Side-chain edits to a minibinder for a YbjN domain protein

A protein surface that mixes aromatic rings with small polar groups and acidic side chains sets a binder two tasks at once. It must cover the nonpolar parts closely, and it must give the polar parts either a partner or continued access to water. The site considered here, on a YbjN domain-containing protein from a Deltaproteobacteria bacterium, is such a surface.

The target sequence is: MSVSFPSLAFFQALQREMRAERERFSRLGFFDTTFGVRVLPDGDGAPAEFALTFEVFDCVRVSDGLAGVETDFVVEGRFVAWREMLDAIYELGAADTAHSLNTLTHFGEGLQVRYDDPDGHDKMYRFAESIQEFLDLSARVDFVYPDGSRPPTRREALRRSGT

The starting design, a helical minibinder of 84 residues, is: SLKEKYEKMTVKELILELFDLKRKSRGSEESRKKIVLLYEIIFKKLGLDVEKAKKTVSEYDSDPEKYGPYYAIFVIVDLYLAQQ

The structures and binding effects described here all come from computation, so they are plausible estimates and not measurements.

The binder meets the target mainly through its second and fifth helices. The second runs past the target's Ala95, Thr97, Thr103 and Phe107, while the fifth lies against Asn102, His106, Phe107 and the helix carrying Tyr125. Each variant is made from the best design so far, called the incumbent, and compared with it.

The first variant changes the binder's Leu16 to Met, on the second helix, where leucine rests against the target's Thr97 and Thr103. Predicted affinity increases, and this variant becomes the incumbent. Methionine keeps those neighbors and also reaches the target's Ala98 and Phe107. Its longer, unbranched chain probably follows the surface better while remaining nonpolar.

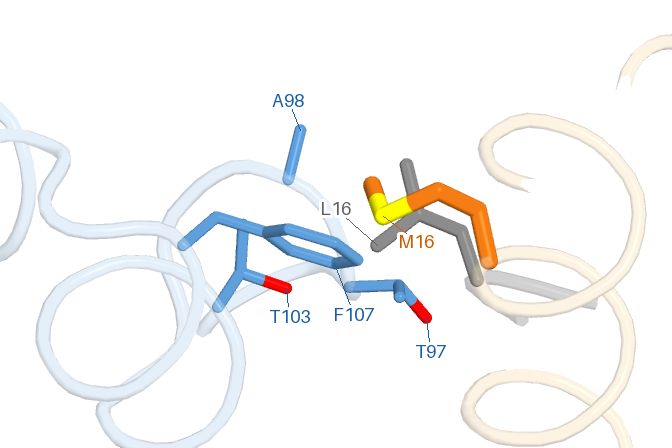
Leu16 to Met, with the old side chain in gray, the new one in orange, and target residues Thr97, Ala98, Thr103 and Phe107 in blue. Only one of the repeated predictions is pictured each time, with dashes for its possible hydrogen bonds; only those that persist from model to model count as bonds in the text.

At the same position, Met16 to Glu replaces the side chain spanning that patch with an acid of similar length. The calculation strongly disfavors it, and methionine stays. No reliable bound arrangement emerges, but a likely cost is stripping water from a carboxylate among residues that offer no positive charge.

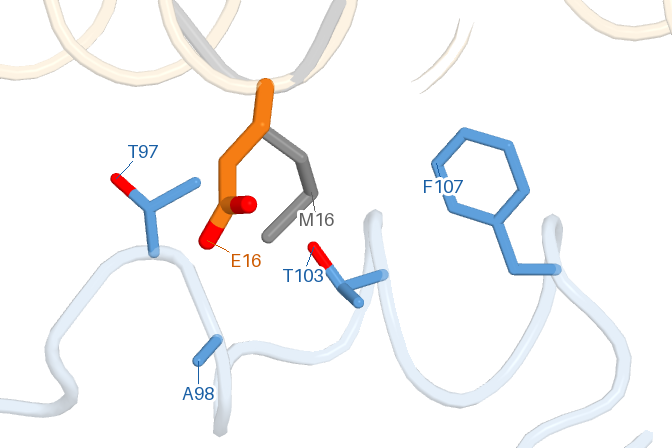
Met16 to Glu, overlaid on the earlier design's pose, with target residues Thr97, Ala98, Thr103 and Phe107.

Glu65 to Asp shortens a binder loop residue that only grazes the target's Arg126. The predicted effect is neutral, so the incumbent stands. Aspartate is just as marginal a neighbor, which suggests that neither acid is placed to gain much from the opposite charge.

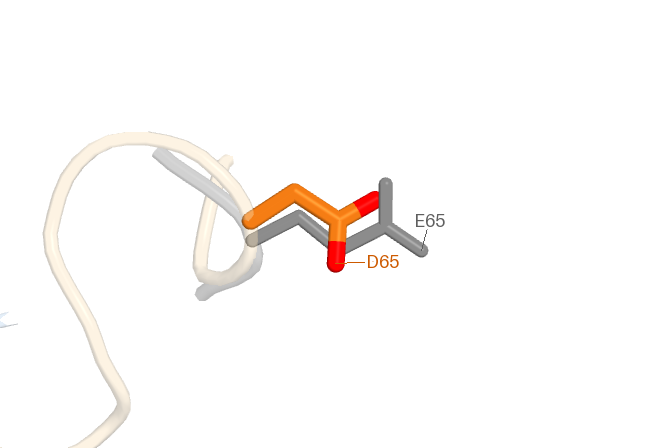
Glu65 to Asp, with no target residue near enough to be drawn.

Leu81 to Phe enlarges a residue on the binder's fifth helix that makes only glancing contact with the target's His106. Predicted affinity is about the same, and leucine is retained. The new ring does lie against the target's Phe107, so an added contact need not bring a net benefit.

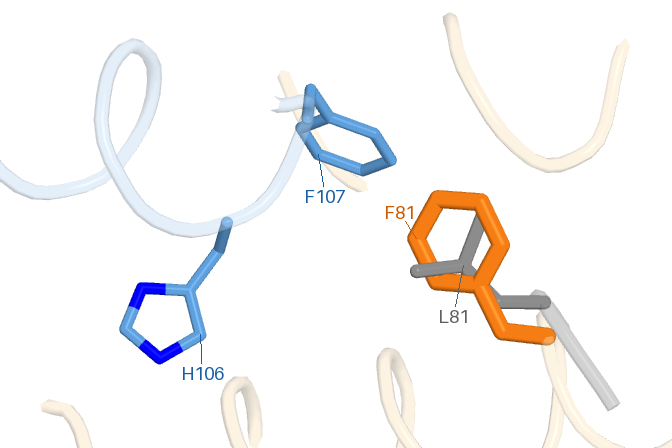
Leu81 to Phe beside the target's His106 and Phe107.

On the same helix, Phe74 to Tyr adds a hydroxyl to a ring seated among the target's Asn102, His106 and Tyr125. This variant is predicted to bind much more tightly and takes over as the incumbent. Tyrosine preserves the packing and adds a hydrogen bond to Asn102. That bond plausibly helps a large ring settle into a partly polar pocket.

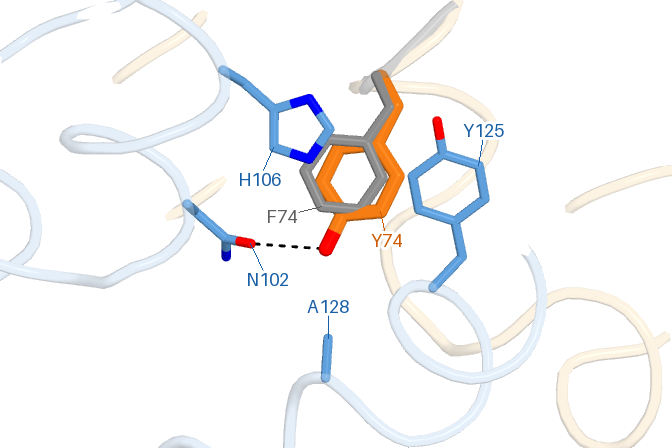
Phe74 to Tyr among the target's Asn102, His106, Tyr125 and Ala128.

One turn away, Tyr70 to Arg replaces a binder ring that lies against the target's Asn102, Ala128 and Glu129. The predicted effect is strongly negative, and Tyr70 is kept. The complex cannot be modelled with confidence. Arginine could in principle pair with Glu129, but it probably cannot replace the broad, rigid packing face of tyrosine.

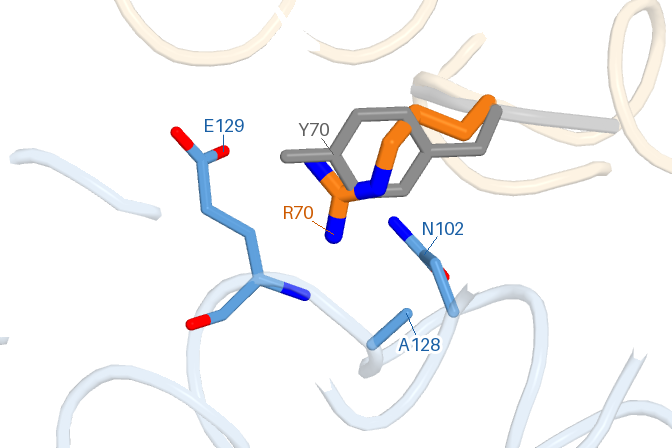
Tyr70 to Arg, placed on the earlier design's pose, with the target's Asn102, Ala128 and Glu129.

Tyr74 to Thr puts a small polar residue where the binder's tyrosine bonds to the target's Asn102 and touches His106 and Tyr125. Predicted affinity decreases sharply, leaving the incumbent in place. Threonine hydrogen bonds to His106 and still touches Tyr125, but loses Asn102. Elsewhere, the binder's Phe19 gains contact with His106, while its Tyr71 loses contact with Tyr125. Threonine seems too short to fill the pocket, whatever its hydrogen bond contributes.

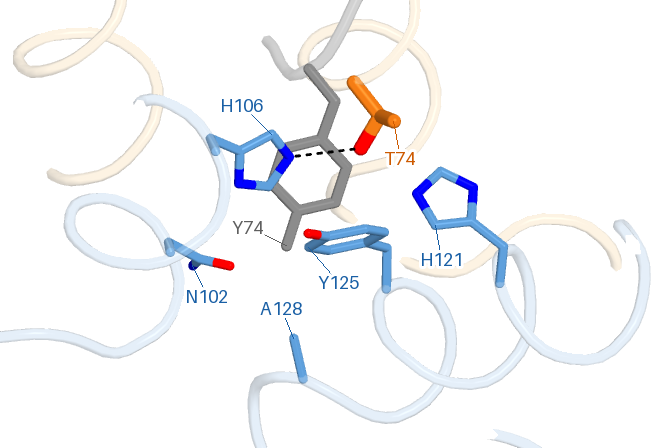
Tyr74 to Thr with target residues Asn102, His106, His121, Tyr125 and Ala128.

Val77 to Arg alters a fifth-helix residue tucked against the target's His106 and Phe107. The edit is expected to reduce affinity greatly and is dropped. With no trustworthy model of the complex, the cause is an inference: a long, charged side chain probably lacks room against these rings.

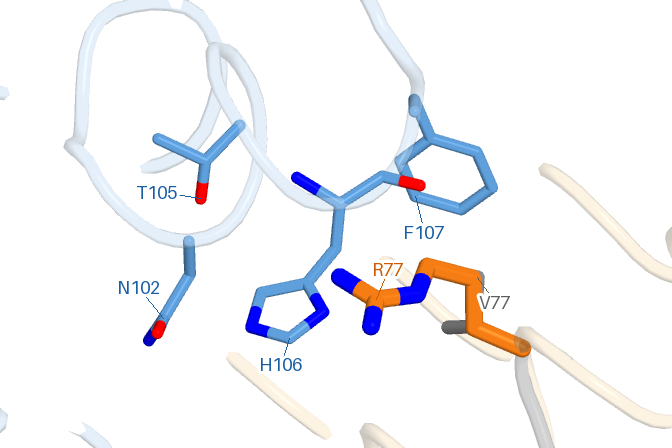
Val77 to Arg, superimposed on the earlier design's pose, near the target's Asn102, Thr105, His106 and Phe107.

Back on the second helix, Lys12 to Met changes a residue that leans on the target's Phe107 and forms a salt bridge with Glu109 in the starting complex. The variant is predicted to bind far more weakly, so lysine remains. Its placement on the target is uncertain. Methionine can mimic the hydrocarbon stem of lysine, which points to the missing positive charge as the likely cause.

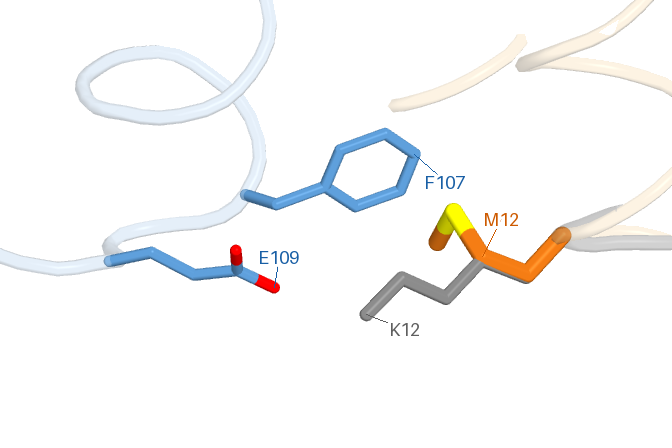
Lys12 to Met, overlaid on the earlier design's pose, with the target's Phe107 and Glu109.

Arg23 to Lys exchanges one basic residue for another on the same helix. In the incumbent, this arginine hydrogen bonds to the backbone of the target's Ala95 and forms a salt bridge with Asp136. The edit is heavily disfavored by the calculation and is not kept. No dependable contacts can be read from it, but charge alone appears insufficient. The flat guanidinium group of arginine can donate hydrogen bonds across a wider span than the amine of lysine.

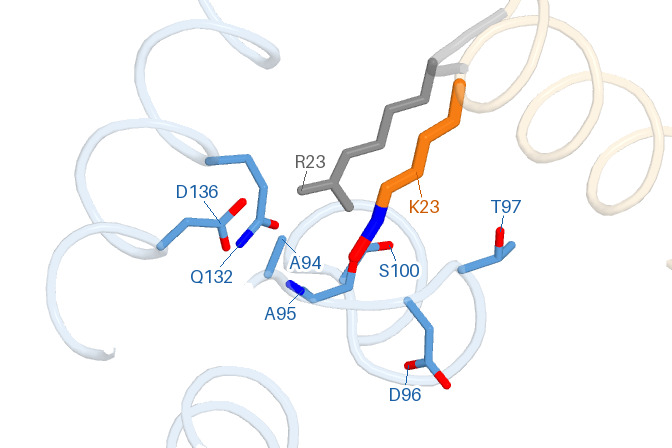
Arg23 to Lys with target residues including Ala95, Asp96, Thr97 and Asp136.

Ile15 to Leu moves the branch point of a second-helix side chain that touches the target's Phe107. Predicted affinity is essentially unchanged, and isoleucine stays. Leucine touches the same ring, so either nonpolar shape seems adequate.

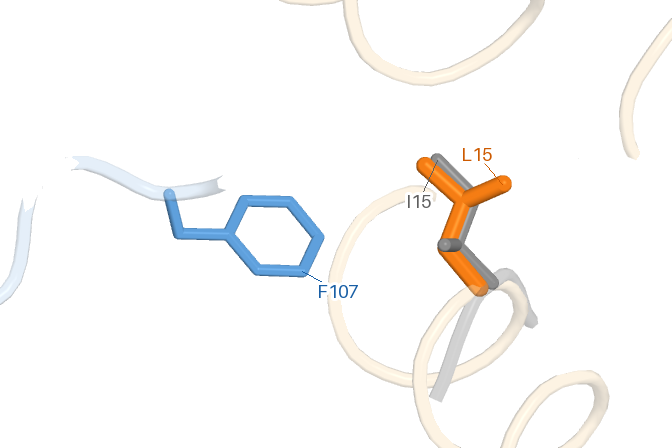
Ile15 to Leu next to the target's Phe107.

Tyr74 to Arg brings a charge to the binder position enclosed by the target's Asn102, His106 and Tyr125. Predicted affinity falls steeply, and the incumbent is unchanged. The calculation finds no convincing way to seat this variant. Arginine has ample length, but partly burying its charge is probably too costly.

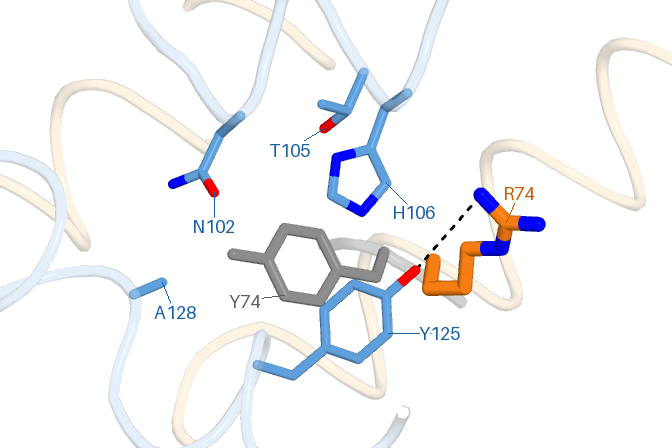
Tyr74 to Arg among the target's Asn102, Thr105, His106, Tyr125 and Ala128.

Lys12 to Ile offers a branched hydrocarbon in place of the binder's lysine beside the target's Phe107 and Glu109. The predicted effect is large and negative, and the edit is discarded. Here too the bound structure is unresolved. Two differently shaped nonpolar replacements now agree, strengthening the inference that the charged tip matters.

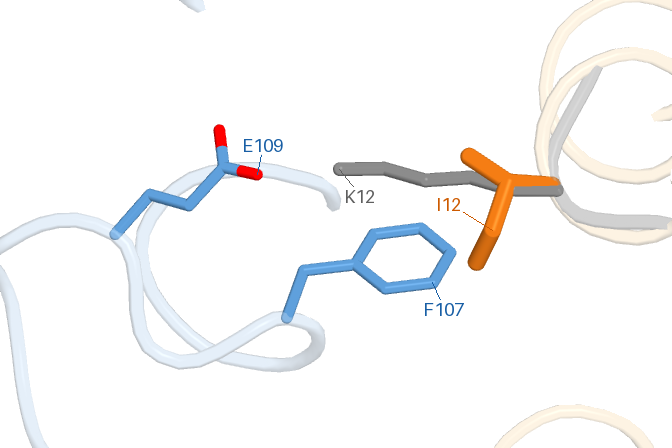
Lys12 to Ile, placed on the earlier design's pose, with the target's Phe107 and Glu109.

Arg23 to Tyr substitutes a neutral ring for the binder's link to the target's Ala95 backbone and Asp136. This variant is predicted to bind more weakly, so arginine is retained. Tyrosine hydrogen bonds to Asp136, but the salt bridge and backbone bond are gone. The binder's Met16 regains a contact with the target's Phe107 that had lapsed in the incumbent. The loss is milder than with lysine, perhaps because a long, flat hydrogen bond donor imitates part of the geometry of arginine.

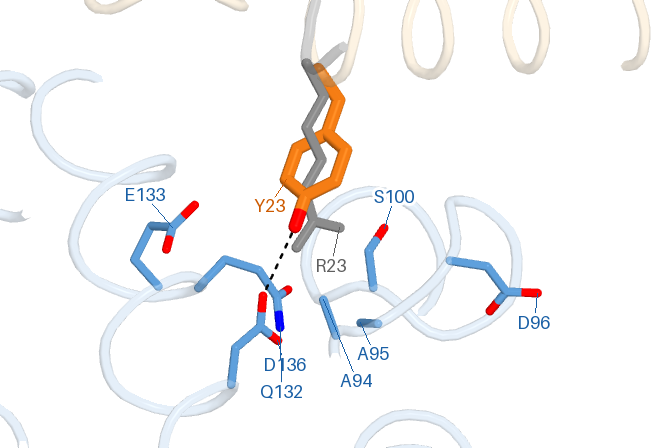
Arg23 to Tyr with target residues including Ala95, Asp96, Gln132 and Asp136.

Tyr74 to Leu trades the binder's ring and its hydrogen bond to the target's Asn102 for a medium-sized aliphatic side chain. The calculation favors this variant, which becomes the incumbent. Leucine touches Asn102, His106 and Tyr125 with no hydrogen bond. The binder's Arg23 leaves the target's Ala95 and Asp136 to rest on Asp96 and bond to Thr97. The binder's Met16 also picks up the target's Phe107, while the binder's Tyr70 loses Asn102.

Taken together, the variants at position 74 suggest that the pocket rewards a well-fitting, uncharged side chain larger than threonine, with the hydrogen bond optional. Leucine may let the helices settle more comfortably, although the contacts alone do not explain its advantage.

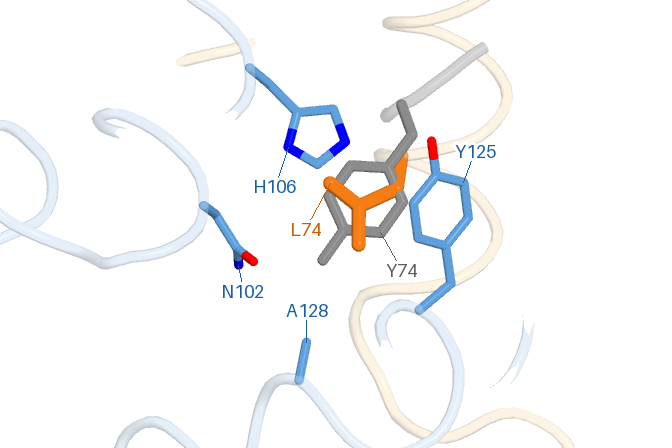
Tyr74 to Leu among the target's Asn102, His106, Tyr125 and Ala128.

Lys66 to Tyr changes a binder loop residue that makes a backbone hydrogen bond with the target's Arg126. Predicted affinity decreases greatly, and lysine is kept. Tyrosine only brushes Arg126, and the binder's Tyr71 loses a hydrogen bond to the target's Asp122. The binder's Arg23 swings from the target's Asp96 and Thr97 back to Ala95, and the binder's Phe19 gains contact with Thr97. The ring may shift the loop, which would explain how a side-chain edit breaks a backbone interaction.

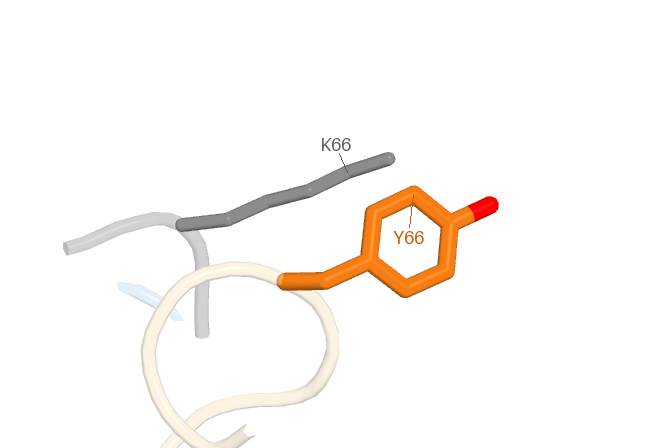
Lys66 to Tyr, with no target residue close enough to appear.

Val77 to Ala trims the binder side chain facing the target's His106 and Phe107. The edit is expected to enhance affinity and is carried forward. Alanine touches only His106, but the binder's Asp78 now hydrogen bonds to that histidine, and the binder's Leu81 settles against it. A smaller residue probably lets the helix approach more closely, consistent with the result for arginine here.

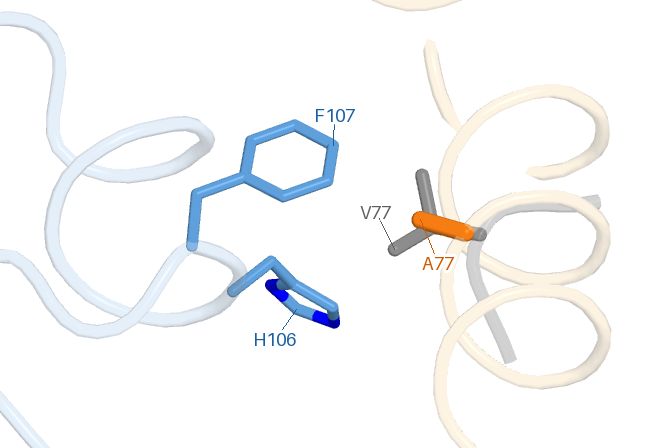
Val77 to Ala facing the target's His106 and Phe107.

Asp78 to Val replaces the adjacent binder acid, which hydrogen bonds to the target's His106 and Tyr125 and also lies against the latter. The variant is predicted to bind much more weakly, so aspartate stays. No well-defined complex results. Valine has no side-chain group able to accept those bonds, which is the likely reason.

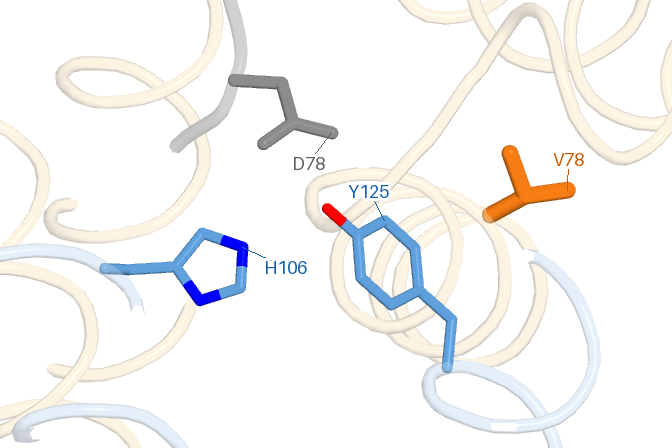
Asp78 to Val, overlaid on the earlier design's pose, with the target's His106 and Tyr125.

The best design overall carries Leu16 to Met, Phe74 to Leu (by way of tyrosine) and Val77 to Ala. It is strongly favored over the starting design by the calculation, and its interface is modelled with confidence.

Its sequence is: SLKEKYEKMTVKELIMELFDLKRKSRGSEESRKKIVLLYEIIFKKLGLDVEKAKKTVSEYDSDPEKYGPYYAILVIADLYLAQQ

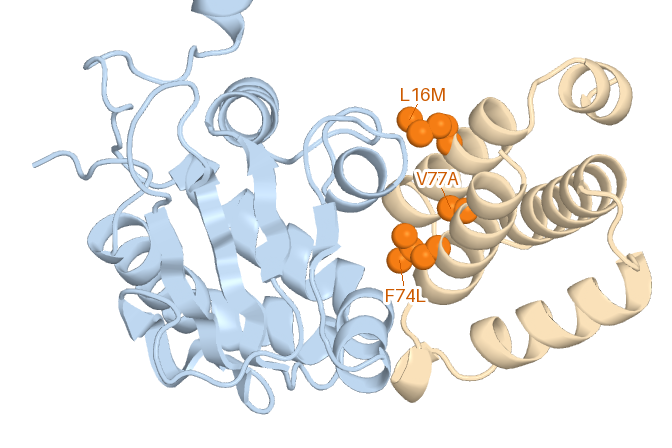
The final complex, with the target in pale blue, the binder in pale orange and the side chains that differ from the start as orange spheres.

On the binder's second helix, the predictions favor nonpolar cover for the target's Thr97, Thr103 and Phe107, with methionine at position 16 and either isoleucine or leucine at 15. They favor arginine at 23, which joins the binder's Asp20 in bonding to the target's Thr97. They also favor lysine at 12 over nonpolar substitutes, although its salt bridge to the target's Glu109 is absent from the final model, so the benefit may be a looser electrostatic one.

On the fifth helix, the predictions favor tyrosine at 70, leucine at 74 and a small alanine at 77, with aspartate at 78 to bond to the target's His106 and Tyr125. The binder's Phe19, Arg26, Tyr71 and Tyr80 also line the interface, but like Asp20 they are untested, while positions 65 and 81 tolerate the conservative edits tried. The changes to avoid, by these calculations, are an acid at 16, arginine at 70, 74 or 77, a small polar residue at 74, tyrosine at 66, and the loss of the native polar groups at 12, 23 and 78.